Student: The target is a thioredoxin-related protein from Alphaproteobacteria.

Target sequence: MLRSFVLSAAMTVAFFSLAKAETVLLMAEERGCYWCARWTEEIGPIYPKTAVGKTAPLIRYNRRDETPDVLLTNSVRFTPTFILAHDGQEVGRIEGYPGEDFFWALLKSLFTDANIAIDETGKTNDS

Starting minibinder: EKFSLKDFSEEDLETVAKFYEYVVKEDGGGSLNELLEFFENMSPEQAKYMIDQIKKFLEKKLQ

In silico complex, binder last:
Amino acid sequence: MLRSFVLSAAMTVAFFSLAKAETVLLMAEERGCYWCARWTEEIGPIYPKTAVGKTAPLIRYNRRDETPDVLLTNSVRFTPTFILAHDGQEVGRIEGYPGEDFFWALLKSLFTDANIAIDETGKTNDS
Amino acid sequence: EKFSLKDFSEEDLETVAKFYEYVVKEDGGGSLNELLEFFENMSPEQAKYMIDQIKKFLEKKLQ
């Protein structure tokens, strides 16, 4: 019984770690950031519903706080800064928010450049 | 300080115009006025970094 519980907990942790080790999108932000607020209002509600958002779940953090467990190529210079991370390592970033349509174009380009496939199975109503 | 259209070089304006045209062609959407508004509400330093990212994007897509 105790060995079974330990095995179950270990598998849960390993499963969670494996899922986190794939792909995420970090959003470095700060309080009073105008463009952070615009992104949050315009993209935030939509992002988790998109194929891109399902492939790379959003992790928000304040740039003044501890950086998530991800190796960044460079320090964060602007907010918002979006960092595409794969297996705990930055593979691309967008420094700024240029509006909805243009943000999506830049973000999808990061996936292509990093050879990260986007899960299109979540795409609905696209006949 | 806000970015101004007078802060665009000719090359930067061409880059933004190409980006707008690409997005309109691919998605059938996008507003030039909206895109310019976003640039005008950025700092000049941030706008230059965004233009550089757009240049790299276009280089990949137009190959």
């Amino acid at each position: 019984m105790l060995r079974s519980f330990v095995l179950s907990a270990a598998m849960t942790v390993a499963f969670f770690s494996l899922a986190k080790a794939e792909t995420v999108l970090l959003m470095a932000e700060e309080r009073g950031c105008y463009w952070c607020a615009r992104w949050t209002e315009e993209i935030g509600p939509i992002y988790p519903k998109t194929a891109v958002g399902k492939t790379a779940p959003l992790i928000r953090y304040n740039r003044r706080d501890e950086t998530p467990d991800v190796l960044l190529t460079n320090s964060v210079r602007f907010t918002p800064t979006f960092i595409l991370a794969h297996d705990g390592q930055e593979v691309g970033r967008i420094e700024g928010y240029p509006g909805e349509d243009f943000f999506w174009a830049l973000l999808k380009s990061l996936f292509t450049d990093a050879n990260i496939a986007i899960d299109e199975t979540g795409k609905t109503n696209d006949s | 300080e806000k970015f101004s259209l007078k802060d665009f070089s000719e090359e930067d304006l061409e880059t933004v115009a190409k980006f707008y045209e690409y997005v309109v062609k691919e998605d059938g959407g996008g507003s030039l006025n909206e895109l310019l508004e976003f640039f005008e509400n950025m700092s000049p330093e941030q706008a230059k970094y965004m233009i550089d990212q757009i240049k790299k994007f276009l280089e990949k897509k137009l190959q």

All structures and binding effects discussed here are computed, and none is measured.

The first round makes Q46->M and Q53->Y in the binder. Tighter, looser or the same?

Tutor: Looser, by prediction. In binder helix 3, Q46 rests against target F78, and Q53 hydrogen-bonds to the backbone of target R93 and E95. The variant has no reliable placement. Tyrosine may fit that strand poorly, but either substitution could be responsible.

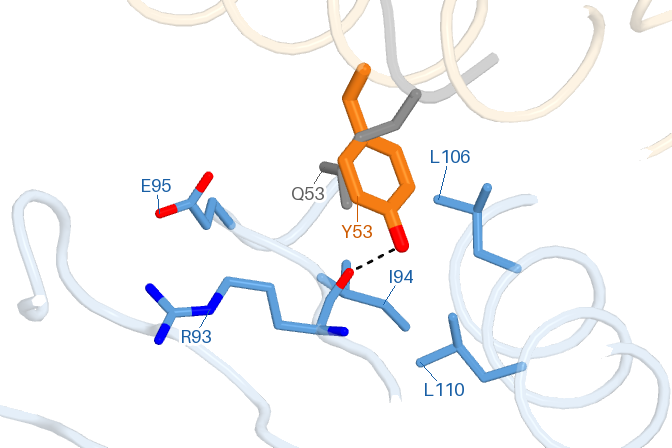
Q53->Y, with the old side chain gray, the new one orange, and target residues including R93, I94 and E95 blue. In every panel, a dashed line is a polar contact in that particular model; only those that persist from model to model count as bonds in the text.

Student: Would Y20->W with Y49->W mature affinity?

Tutor: No, predicted affinity stays about flat, so neither is kept. Binder position 20 touches target F102 either way. Binder W49 keeps target F78 but exchanges tyrosine's packing and hydrogen bond with R77 for packing against E95, perhaps an even trade.

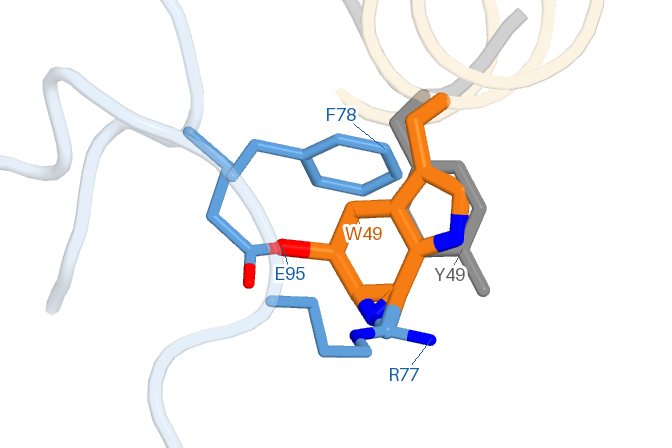
Y49->W beside target R77, F78 and E95.

Student: How would binding shift with F19->V and E45->F?

Tutor: It is expected to weaken. F19 in binder helix 1 lies against target F102 and L106, while binder E45 meets target F78. The new contacts are uncertain, though valine may be too short to cover that hydrophobic pair.

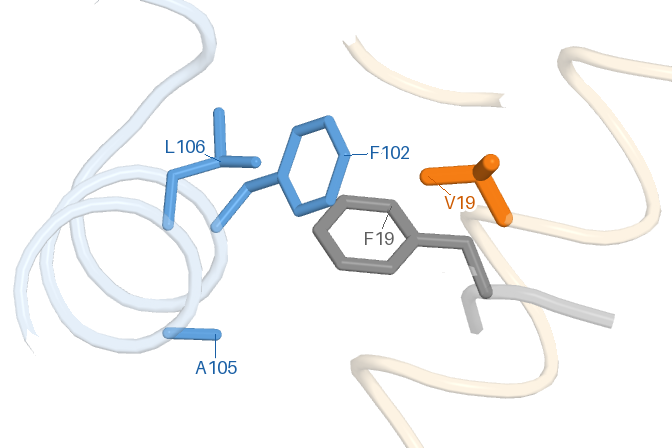
F19->V near target F102, A105 and L106.

Student: Would L35->M with M50->L be a step backward?

Tutor: Yes, modelled binding worsens. L35 in binder helix 2 touches target F102, and M50 in helix 3 lies over target G96 and P98. The variant cannot be placed with confidence. Both substitutions stay hydrophobic, which suggests that shape matters at one or both sites.

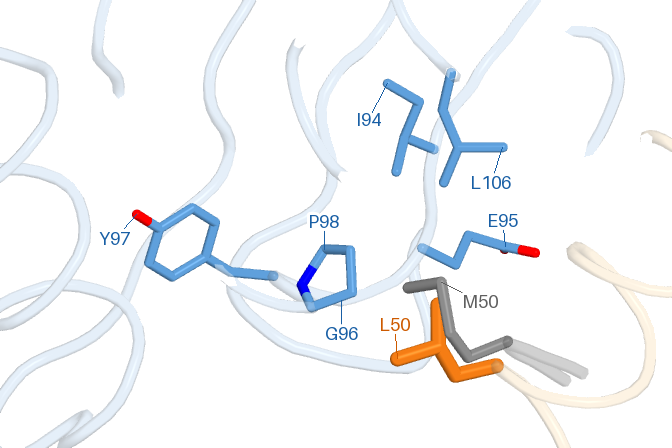
M50->L with target residues including G96, Y97 and P98.

Student: True or false: F19->Y with L35->Y outperforms the working design.

Tutor: False, it is predicted to underperform. Both original side chains meet target F102, and no dependable arrangement emerges for the tyrosines. Their hydroxyls may be costly to bury against a nonpolar surface.

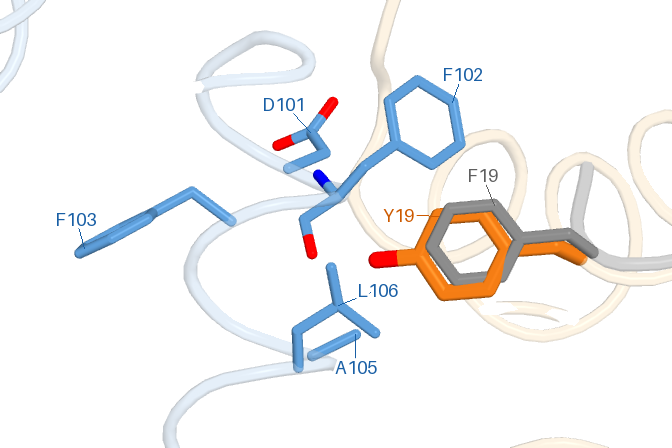
F19->Y, laid onto the earlier design's pose, near target F102, F103 and L106.

Student: Do S31->V and M42->E undermine what the working design does well?

Tutor: Yes, the prediction is weaker binding. Both sit in binder loops, S31 grazing target F102 and M42 grazing target W35 and Y97. With the variant's placement unresolved, such faint contacts don't explain the loss.

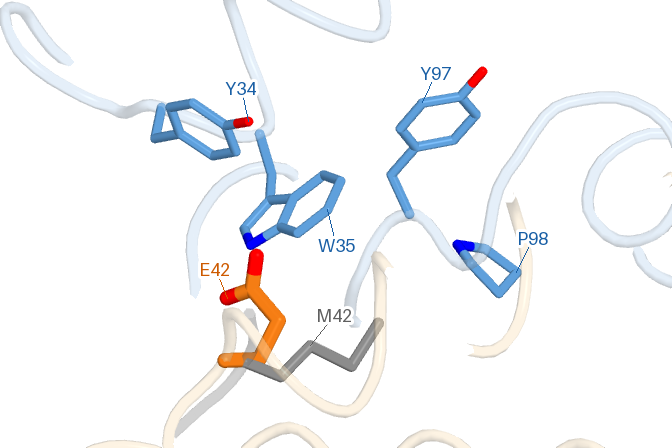
M42->E, laid onto the earlier design's pose, near target Y34, W35, Y97 and P98.

Student: What is the verdict on V23->F with L35->M?

Tutor: Looser, as computed. Binder V23 sits against target D101 and F102, and binder L35 also meets F102. A phenyl ring might crowd this spot, but there is no trustworthy structure to check, and L35->M has already appeared in a losing pair.

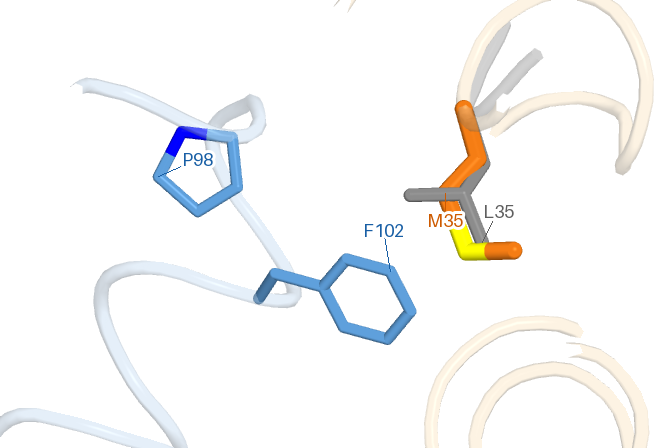
L35->M beside target P98 and F102.

Student: Do V23->M, G30->K, F38->E and Q53->W together mature affinity?

Tutor: No, they erode predicted affinity. Binder V23 touches target D101, to which the G30 backbone hydrogen-bonds. Binder F38 covers target W35, R38, P98 and G99, and binder Q53 bonds to the target strand. The variant finds no convincing fit, possibly because several anchors change at once. The starting sequence remains the working design.

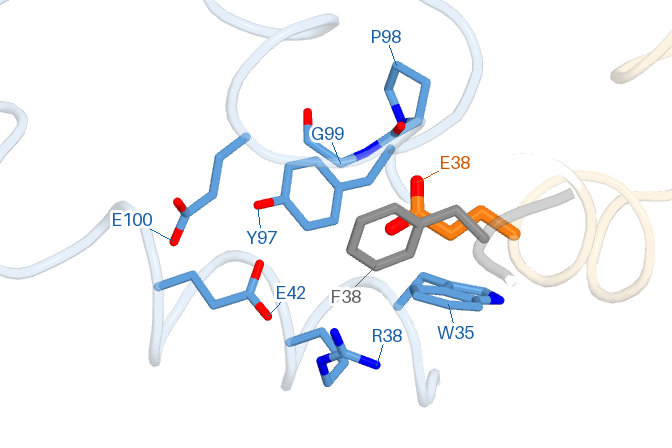
F38->E among target residues including W35, R38, P98 and G99.

Student: Which way does binding move with Y20->N and Y49->N?

Tutor: It is predicted to strengthen greatly, and this becomes the working design. Binder N20 still touches target F102. Binder N49 keeps target F78, gives up R77 and gains a hydrogen bond to E95. Tryptophan only packs against E95, so an amide donating to the carboxylate may be the better match, though the two substitutions aren't separated.

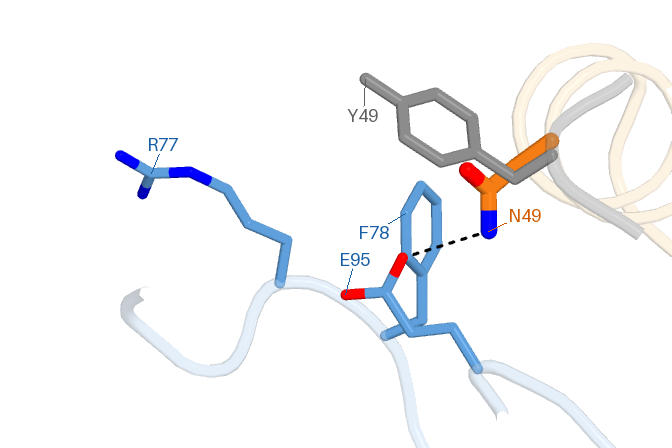
Y49->N beside target R77, F78 and E95.

Student: Are F19->V, D27->S, L35->P and E45->I a step backward from there?

Tutor: Yes, computed binding worsens sharply. Binder V19 keeps target F102 but loses L106, and P35 no longer holds F102. Binder S27 loses a glancing contact with target K108, while I45 retains target F78. The bond from binder G30 to target D101 also disappears. Proline may distort helix 2, compounding the thinner packing.

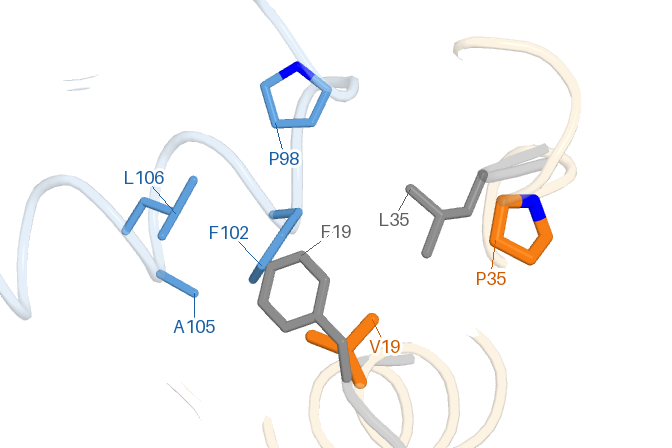
F19->V and L35->P with target P98, F102, A105 and L106.

Student: True or false: S4->K with S31->D beats the working design.

Tutor: False, the two roughly tie in the predictions, and the working design stands. Binder loop position 4 makes no lasting target contact with either residue, and position 31 only brushes target F102 before and after.

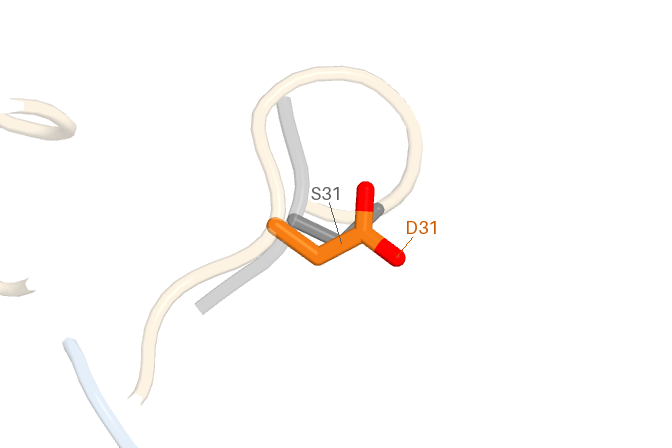
S31->D, with no target residue close enough to be drawn.

Student: Do V23->Y, G30->H, Q53->K and F57->N undermine the working design?

Tutor: Yes, predicted binding falls steeply. Binder V23 and G30 engage target D101, Q53 bonds to the backbone of target E95, and F57 lies along target A105, L106 and S109. Where the variant sits is unclear. Losing the ring's hydrophobic cover or glycine's backbone freedom could each contribute.

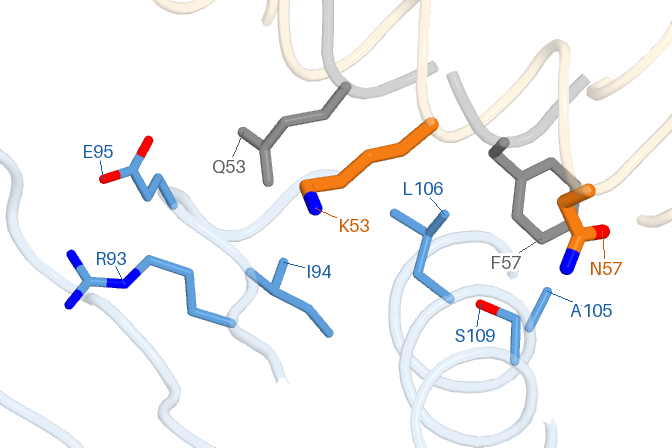
F57->N and Q53->K with target residues including E95, A105, L106 and S109.

Student: Tighter, looser or the same with F19->V, L35->F, E45->Y and K61->H?

Tutor: Much looser, by prediction. Binder V19 again loses target L106, and binder N20 leaves target F102. Yet binder F35 adds target P98, Y45 keeps target F78, H61 turns a faint touch on target S109 into a hydrogen bond, and binder I54 and F57 reach F102. Added contacts need not mean improvement, and here they may fail to replace the F19 ring.

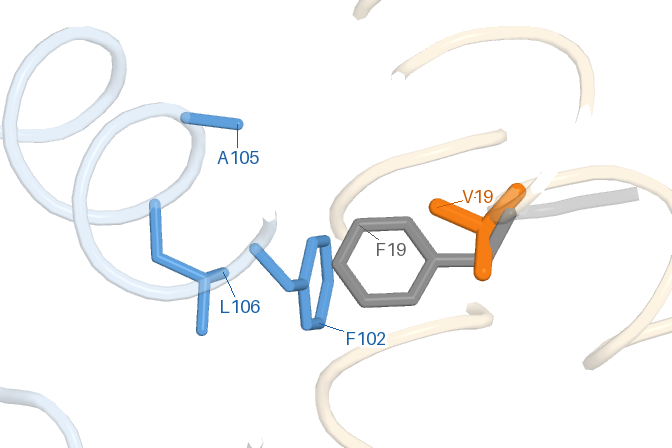
F19->V facing target F102, A105 and L106.

Student: Would F19->Q, F38->L, M42->I and Q46->M count as affinity maturation?

Tutor: No, modelled affinity erodes badly, and no reliable complex emerges. The substitutions disturb binder F19 at target F102 and L106, binder F38 and M42 around target W35 and P98, and binder Q46 at target F78. Polar glutamine on the hydrophobic patch is a plausible cause, but it isn't isolated.

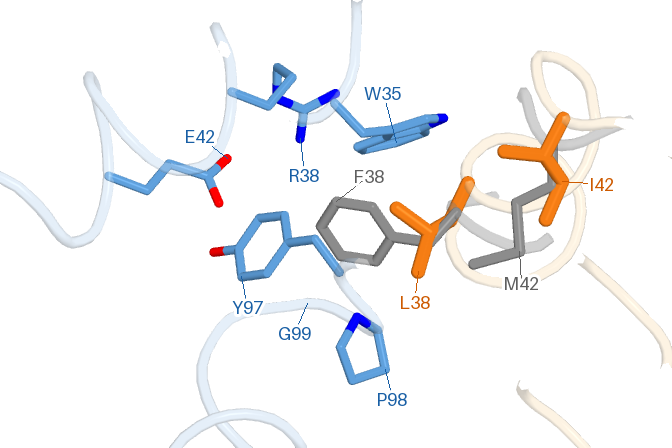
F38->L and M42->I near target W35, R38, Y97 and P98.

Student: How would binding shift with just F38->N and Q46->M?

Tutor: It is expected to strengthen greatly, and both join the working design. Binder N38 loses target G99 but still packs against W35 and P98, adding hydrogen bonds to target R38 and the P98 backbone. Binder M46 extends from target F78 to W35 and G96. Binder D27 also gains a salt bridge with target K108, and binder M50 reaches target Y97.

An amide can both donate and accept hydrogen bonds, which may suit this site better than glutamate or leucine does. Q46->M also appears in two losing rounds, so a losing combination doesn't condemn each member.

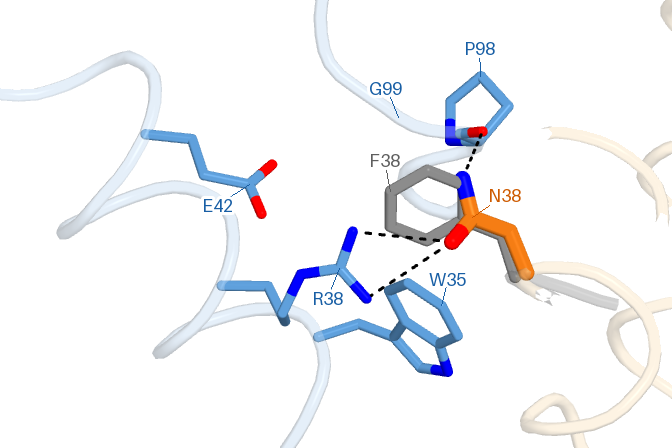
F38->N with target W35, R38, E42, P98 and G99.

Student: Would E10->P, L13->M, V24->F and D27->Y set the binder back?

Tutor: No, they are a predicted step forward, and all are kept. Binder positions 10, 13 and 24 in helix 1 have no persistent target contact before or after. Binder Y27 trades the salt bridge for packing against target A105 and K108, and binder K61 gains a hydrogen bond to target S109. A ring can lie well along lysine's hydrocarbon stem, which may explain the gain, though the other substitutions could help indirectly.

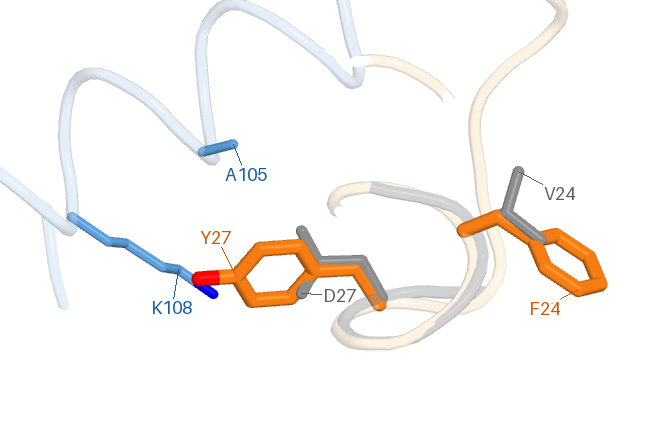
D27->Y and V24->F with target A105 and K108.

Student: Which design comes out best overall?

Tutor: This last one, with a confidently modelled interface and far better predicted binding than the start. It carries E10->P, L13->M, Y20->N, V24->F, D27->Y, F38->N, Q46->M and Y49->N.

Final sequence: EKFSLKDFSPEDMETVAKFNEYVFKEYGGGSLNELLENFENMSPEMAKNMIDQIKKFLEKKLQ

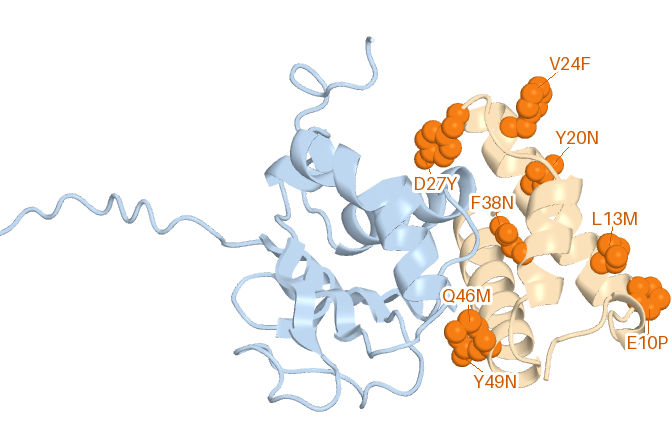
The final complex, with the target pale blue, the binder pale orange and side chains that differ from the start as orange spheres.

Student: What does this target want from a binder?

Tutor: The predictions favor hydrophobic cover on the target helix bearing F102, A105 and L106, supplied by binder F19, V23, L35 and F57, with Y27 against target K108. They also favor flexible methionines at binder positions 46 and 50, spread over target W35, F78 and the G96 to P98 loop.

Around that packing, they favor amides with hydrogen-bond partners: binder N38 for target R38 and the P98 backbone, and binder N49 and Q53 for target E95. Asparagine suffices at binder position 20, while binder G30 bonds to target D101, and binder K60 and K61 engage target D113 and S109.

They disfavor variants that replace binder F19, G30, L35 or Q53, enlarge V23, or give up M50 or F57. Every round changes several residues, so these preferences are inferred from combinations, with the most repeated warnings at F19 and L35.